Scientist: The starting design is an 80-residue minibinder against a helix-turn-helix domain protein from Mucisphaera calidilacus.

The target sequence is: MSLAQWASGVTMSAADGRERFPVPRQIVTELDLNEFLAVAEDLTTRRHLNANLRRYLSTISILIVEYQQREGYLSKHTATGVEALKLLKQSNHLTQQDLAEILQTSRSNVGRILTQKGRITADHARRLADHFQLRADLFLE

The binder starts as: SESEEVRRIFRQARQMERATPRGEMPSEYAQLAAQILAFLMAAAIVSQEDEELAERLLRRARELLQRGETLAAQVEAERR

Co-folded model of the target and the binder:
């Protein structure tokens, strides 16, 4: 799901009807962090998340982790770039072929990356960042 | 229930994070809190499609919470 799709996040899922969530944005202040952590607390404690809510939680979790890494709460080595990639693939229902197209590489190379037998290159990280509108260093070790 | 446990762990991790002075290098305690939150969010994201991974992530969050409790107890004992 692109950033433009998330820009309409406050009108997520008509099936839920009553849910209004903040539009995902870069977390800059502690107040920003607290806002998104409160939403994450709500979503993580539910018994079931529909596909749209899983995508939303995945996006804000990446933004929360990025802030925590930037502020020194998490090291860059606490979560691998492969784990971030797996979360984005799963929450966006992407196939290995979809990722191959995004990364401009073979489907088999995507398979190696996802099983940690291959590495995410700087070019891969840049392409992922452009596609998901995130920082490229999120995907690098 | 598992949902109630997740809520408790999430809230405890948020409290651990808030104990760190703003603008300073975060303590090991606050760093554990951030890791716990990350594992809980990841577990929720994958739970309906990969229960085995979700359970491993929850187990890791519980281990980190226990480590935080151990550190807190050590700090308290040293203050006496």
């Amino acid at each position: 799901m692109s950033l433009a799709q998330w820009a309409s996040g406050v009108t997520m899922s008509a099936a839920d009807g009553r849910e209004r969530f903040p539009v995902p944005r870069q977390i800059v202040t502690e107040l920003d962090l607290n806002e998104f952590l409160a939403v994450a607390e709500d979503l993580t404690t539910r018994r079931h998340l529909n596909a749209n809510l899983r995508r939303y939680l995945s996006t804000i979790s990446i933004l929360i982790v990025e802030y925590q890494q930037r502020e020194g709460y998490l090291s860059k080595h606490t979560a691998t770039g492969v784990e971030a990639l797996k979360l984005l693939k799963q929450s966006n229902h992407l196939t290995q072929q979809d990722l191959a197209e995004i990364l401009q590489t073979s489907r088999s190379n995507v398979g190696r990356i996802l099983t940690q037998k291959g590495r995410i290159t700087a070019d891969h990280a840049r392409r992922l960042a452009d596609h998901f509108q995130l920082r490229a260093d999120l995907f690098l070790e | 229930s598992e949902s109630e446990e997740v809520r408790r762990i999430f809230r405890q991790a948020r409290q651990m994070e808030r104990a760190t002075p703003r603008g300073e290098m975060p303590s090991e305690y606050a760093q554990l809190a951030a890791q716990i939150l990350a594992f809980l969010m990841a577990a929720a994201i994958v739970s309906q499609e990969d229960e085995e991974l979700a359970e491993r992530l929850l187990r890791r969050a519980r281990e980190l919470l226990q480590r935080g409790e151990t550190l807190a107890a050590q700090v308290e004992a040293e203050r006496r």

How does it sit?

Colleague: The effects on binding are estimated from modeled structures, and neither has been tested by experiment. The binder's first helix runs along the target helix bearing L37, E41 and T44, with binder F10 in the middle and binder R11 and R14 forming salt bridges to E41. Its second helix stretches from the target's Y73 and L74 to H48 and R54, setting binder M41 against target I64 and binder I45 against target L57 along the way.

Scientist: What happens with R11L in the first helix and E49K in the second?

Colleague: They give a large predicted loss. Binder R11 pairs with target E41, and binder E49 with target R54. Leucine removes one charge and lysine reverses the other, which could cost both salt bridges. The variant has no reliable modeled placement, though, and the mutations can't be judged separately.

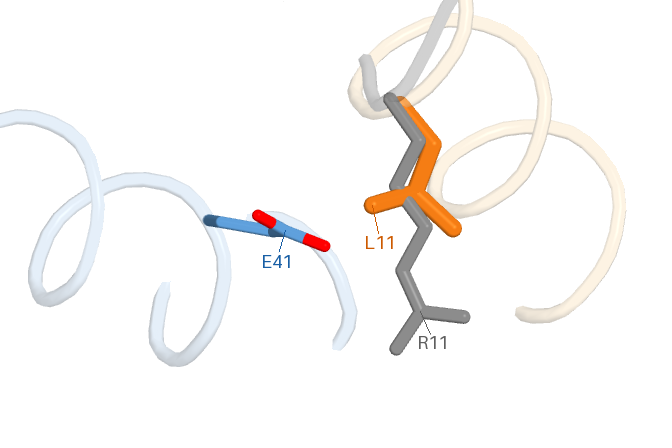
R11L near target E41, with the variant overlaid on the earlier pose, the old side chain in gray, the new in orange and target residues in blue. The close-ups each come from a single predicted structure, whose polar contacts are dashed; the discussion ignores those that don't recur across predictions.

Scientist: What about R7M, in the first helix?

Colleague: The predicted loss is large. Binder R7 rests against target T45. Methionine keeps a long side chain without the charge or hydrogen-bond donors, but the binding pose becomes uncertain, so contacts can't tell us why it fares this way.

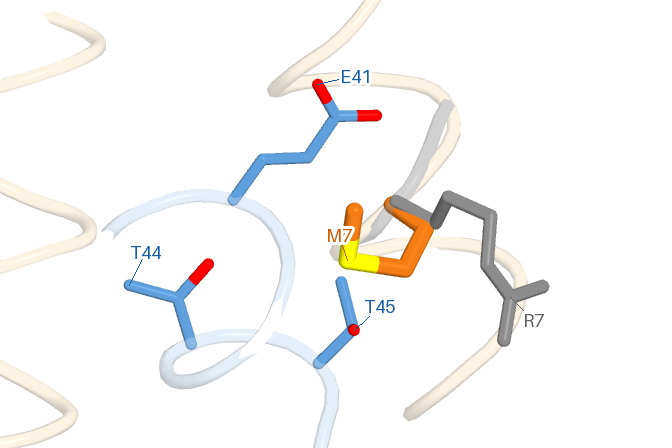
R7M with target E41, T44 and T45, the variant overlaid on the earlier pose.

Scientist: And S3D, near the binder's N-terminus?

Colleague: That also brings a large predicted loss. Serine and aspartate both just graze target T45 and R47. Farther off, binder P26 loses its contact with target Y73, and binder E49 no longer nestles against target Q90. Nothing local explains so big an effect.

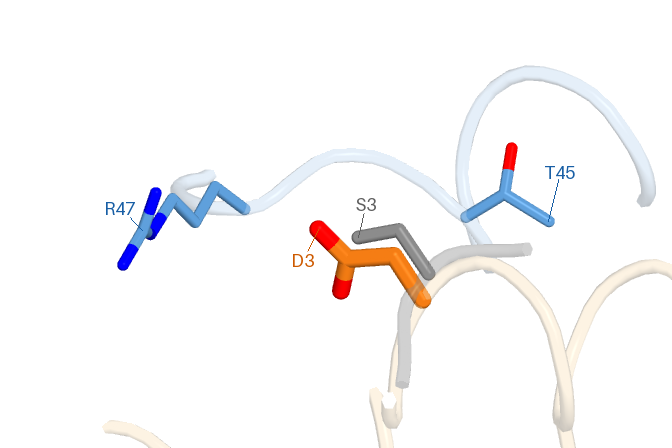
S3D beside target T45 and R47.

Scientist: How does R18T with I45A fare?

Colleague: The pair produces a predicted loss. Threonine drops binder R18's hydrogen bond to target N34. In the second helix, binder I45 touches target L57, S58 and L87, while alanine reaches only L57. Poorer filling of that largely nonpolar patch is a plausible cause, though either mutation could contribute.

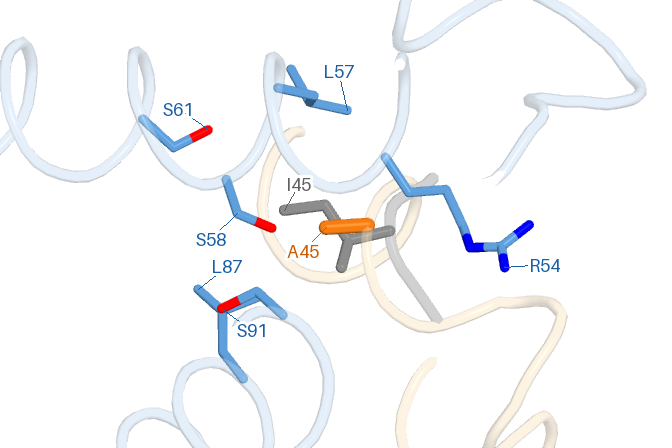
I45A among target R54, L57, S58, S61, L87 and S91.

Scientist: What comes of R11Q together with F39N?

Colleague: A predicted gain, making this variant the running best. Binder Q11 stays against target E41, with a hydrogen bond replacing the salt bridge, and binder R14 picks up target A38. A neutral donor may suffice beside E41. Binder position 39, in the second helix, has no consistent target contact as either residue, but it could act indirectly, so neither mutation gets sole credit.

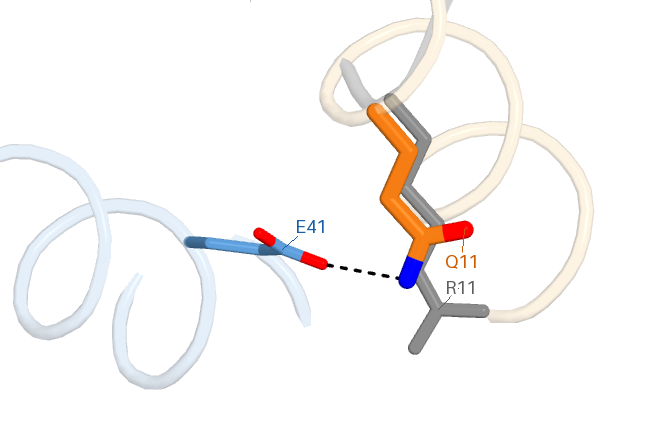
R11Q next to target E41.

Scientist: With those carried forward, what does Q48D do?

Colleague: Predicted binding is essentially unchanged. Binder Q48, toward the end of the second helix, hydrogen bonds to target H48 and the backbone of L49, both in a loop. Aspartate gives those up for a salt bridge with target R54, perhaps an even trade. The running best keeps glutamine.

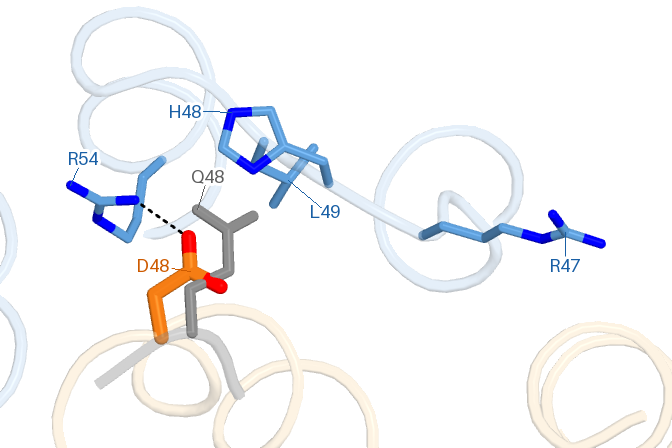
Q48D near target R47, H48, L49 and R54.

Scientist: What about I45W?

Colleague: It causes a large predicted loss. In the running best, binder I45 meets target L57, S58 and S91. Tryptophan keeps L57 and S58 but touches L87 in place of S91, and binder R14 loses target A38. The rigid ring may be too bulky to fit without disturbing the rest of the interface.

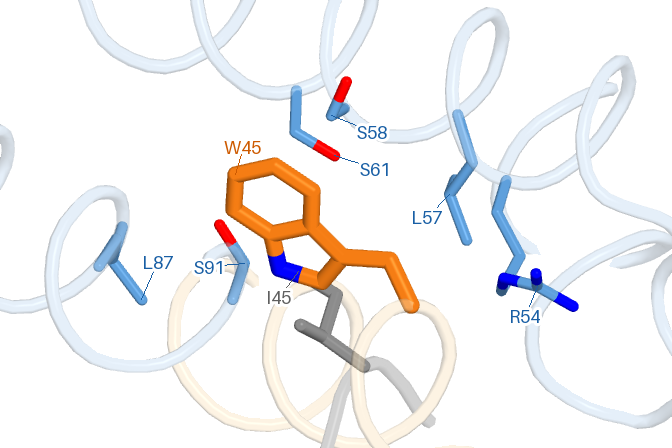
I45W among target R54, L57, S58, S61, L87 and S91.

Scientist: And R14Q combined with I45A?

Colleague: Here there is a predicted loss. Binder R14 forms a salt bridge with target E41, hydrogen bonds to the backbone of N34 and lies against L37 and A38. Glutamine merely brushes L37 and E41. Binder A45 retains target L57 and S58 and adds a backbone hydrogen bond to Q90, while binder Q48 picks up target R54. However, binder F10, Q11 and A34 lose contact with target L37, E41 and Q68, respectively. Both shorter side chains may loosen the fit.

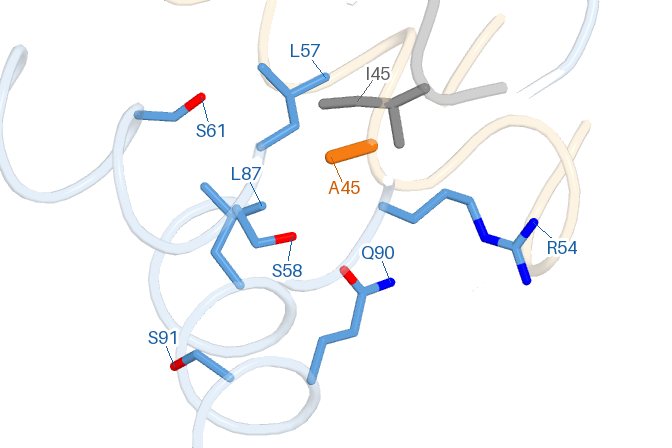
I45A with target R54, L57, S58, S61, L87, Q90 and S91.

Scientist: How does R7M do now, alongside Q11 and N39?

Colleague: This time the prediction holds about level. Methionine leans on target T45 as arginine does, so a long nonpolar chain seems adequate here. Compared with its large predicted loss in the starting design, this shows how a mutation's effect can depend on the surrounding sequence. R7 stays.

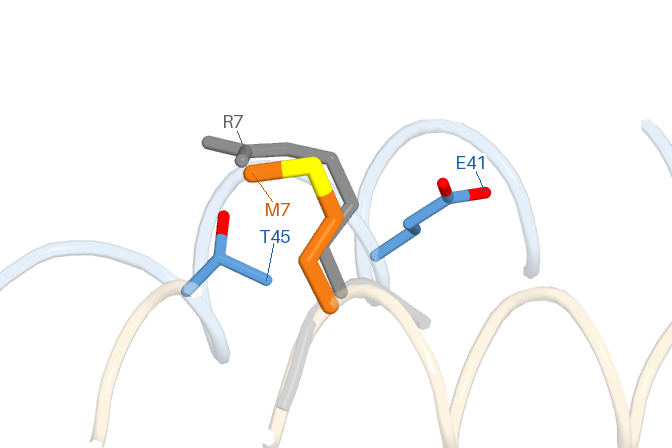
R7M beside target E41 and T45.

Scientist: What does V46N do in the second helix?

Colleague: It makes little predicted difference. Binder V46 sits against target Q90, which asparagine only skims. Binder E49 gains a salt bridge with target R54, while binder R14 loses target A38. The valine contact looks dispensable, but the running best is unchanged.

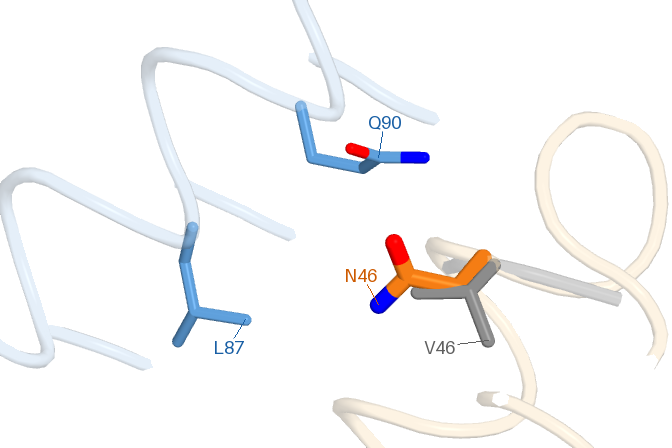
V46N near target L87 and Q90.

Scientist: And Q48N?

Colleague: Neither a predicted gain nor a loss. The shorter amide gives up the hydrogen bonds to target H48 and L49, remaining only loosely near L49 and R54. With aspartate also tolerated, those bonds probably add little. Q48 remains.

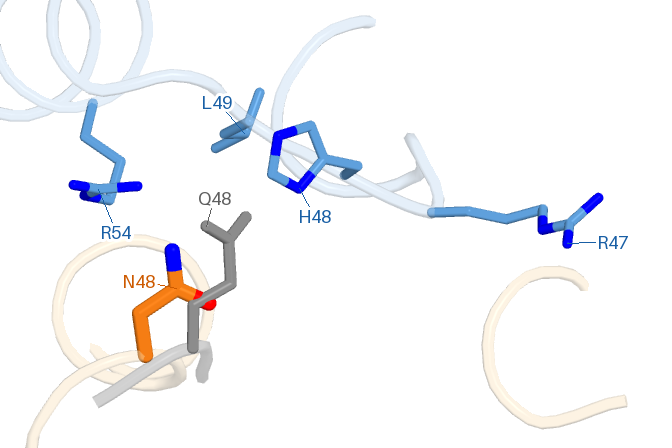
Q48N near target R47, H48, L49 and R54.

Scientist: What about S27R, at the start of the second helix?

Colleague: It yields a predicted gain and joins the running best. Binder S27 has no lasting contact with the target. Arginine reaches far enough to hydrogen bond to the backbone of target E71 and lie against Y73, and binder E17 also gains contact with target L33. A long chain with a donor tip plausibly suits this spot, where an aromatic ring adjoins a backbone carbonyl.

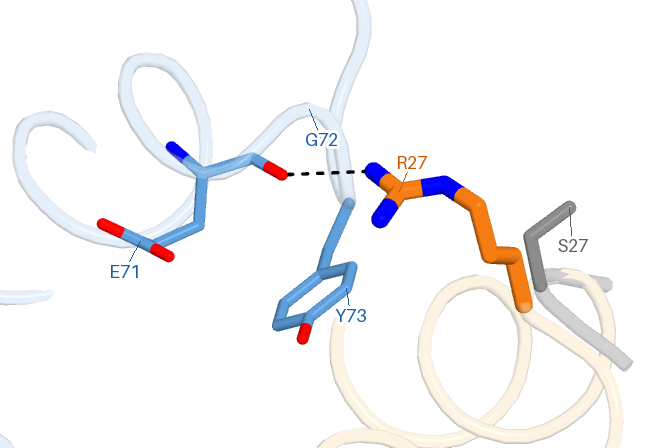
S27R with target E71, G72 and Y73, the old binder overlaid on the new pose.

Scientist: On that background, how do L40A and A44V fare?

Colleague: They amount to a predicted loss. In the second helix, binder L40 lightly touches target T44, and alanine doesn't reach it. Binder V44 keeps alanine's contact with T44 and adds target L57. Binder Q35 gains target L74 and binder Q48 a hydrogen bond to target R54, but binder M41 loses T44. Valine may crowd the site, or losing leucine may weaken the binder's own packing.

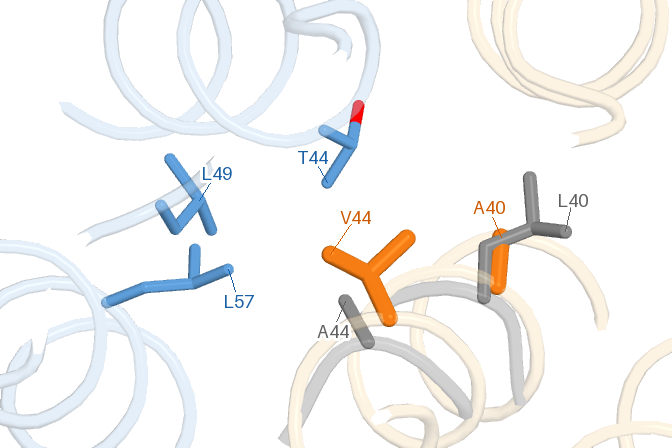
A44V and L40A near target T44, L49 and L57, the old binder overlaid on the new pose.

Scientist: What happens with E17P and L37A?

Colleague: The result is a large predicted loss. Binder E17 touches target L33, though it sits near the like-charged E30, and proline has no stable contact. Binder L37, in the second helix, meets the target's own L37, which alanine hardly reaches. Binder R18 gains a salt bridge to target E30 and binder Q48 a hydrogen bond to target R54. Proline distorting the first helix, or the lost hydrophobic contact, could outweigh those additions.

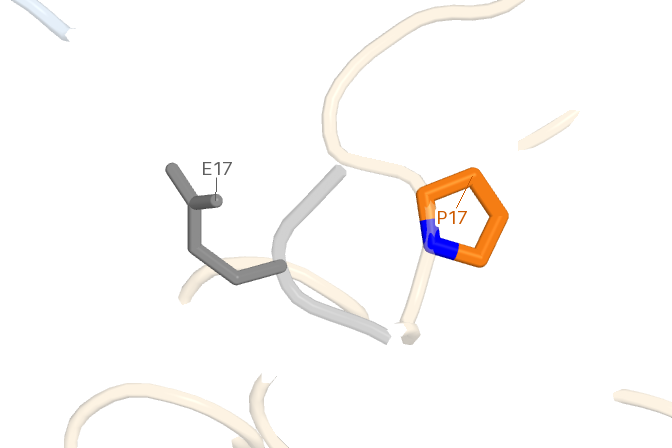
E17P, the old binder overlaid on the new pose, with no target residue close enough to draw.

Scientist: And R18S by itself?

Colleague: The predicted effect is negligible, and R18 stays. Serine loses the hydrogen bond to target N34, apparently at little cost. That hints that I45A drives the loss when paired with R18T, although both the substitution and the background differ.

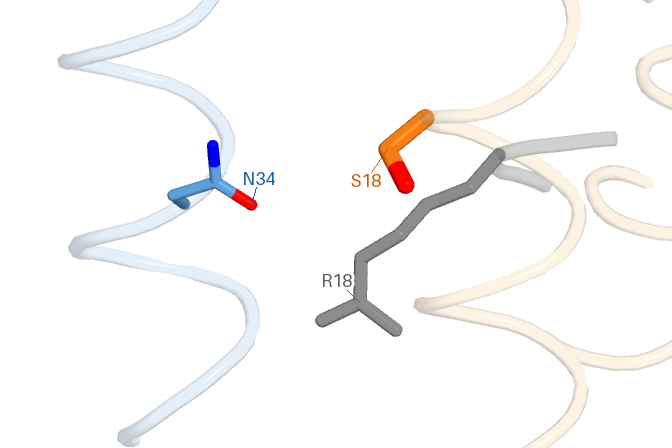
R18S beside target N34.

Scientist: What about Q31I with N39H, both in the second helix?

Colleague: This variant shows a predicted loss. Binder position 31 contacts target Y73 as either glutamine or isoleucine, and binder position 39 stays off the interface. The contacts leave the result unexplained.

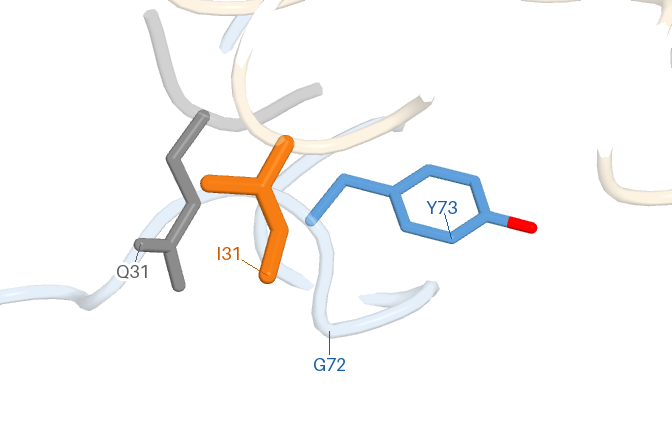
Q31I near target G72 and Y73.

Scientist: And R14D with P21S, in the first helix?

Colleague: A large predicted loss follows. Binder R14 loses its salt bridge to target E41 and its contacts with L37 and A38, and aspartate only grazes target M1. Serine drops binder P21's contact with target E30. The pose moves, with binder V6 and F10 leaving target T44 and binder Q11 no longer lying against E41. Repulsion between aspartate and E41 is a likely contributor, but P21S may matter too.

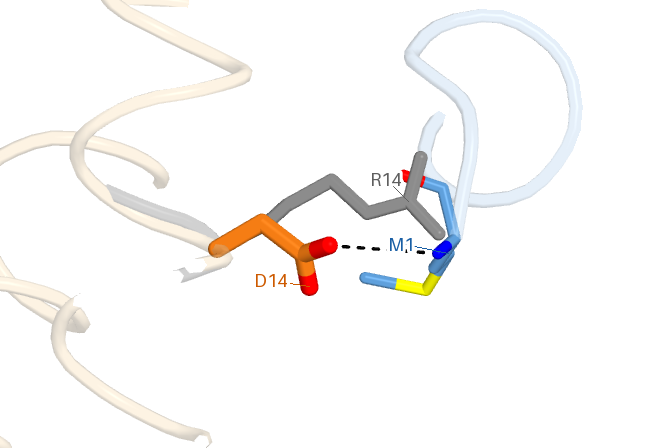
R14D with target M1, the old binder overlaid on the new pose.

Scientist: Which design comes out best overall?

Colleague: The one carrying R11Q, F39N and S27R, with a large predicted gain over the start and a confidently modeled interface.

Its sequence is: SESEEVRRIFQQARQMERATPRGEMPREYAQLAAQILANLMAAAIVSQEDEELAERLLRRARELLQRGETLAAQVEAERR

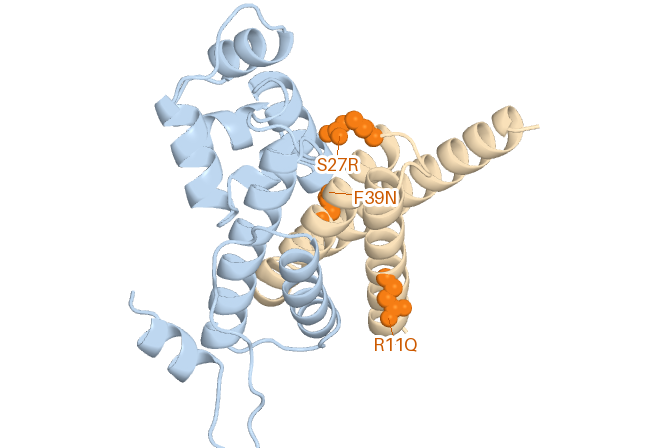
The final complex, with the target in pale blue, the binder in pale orange and side chains that differ from the start as orange spheres.

Scientist: So what does this target want from a binder?

Colleague: The predictions favor a nonpolar center flanked by hydrogen-bond donors. Binder F10, L37 and M41 cover the target surface around L37, A40, T44 and I64, though none is varied alone. Binder position 45 seems to need a medium-sized hydrophobic residue against target L57 and S58. Target E41 is well served by binder R14 and Q11, and the E71 backbone and Y73 by binder R27, the clearest single improvement. Binder positions 18, 46 and 48 tolerate the polar replacements tried.

The predictions argue against tryptophan at binder position 45 and aspartate at 3. From paired mutations, they also caution against shortening or reversing the charge of binder R14, trimming L37 or I45 to alanine, and placing proline at 17.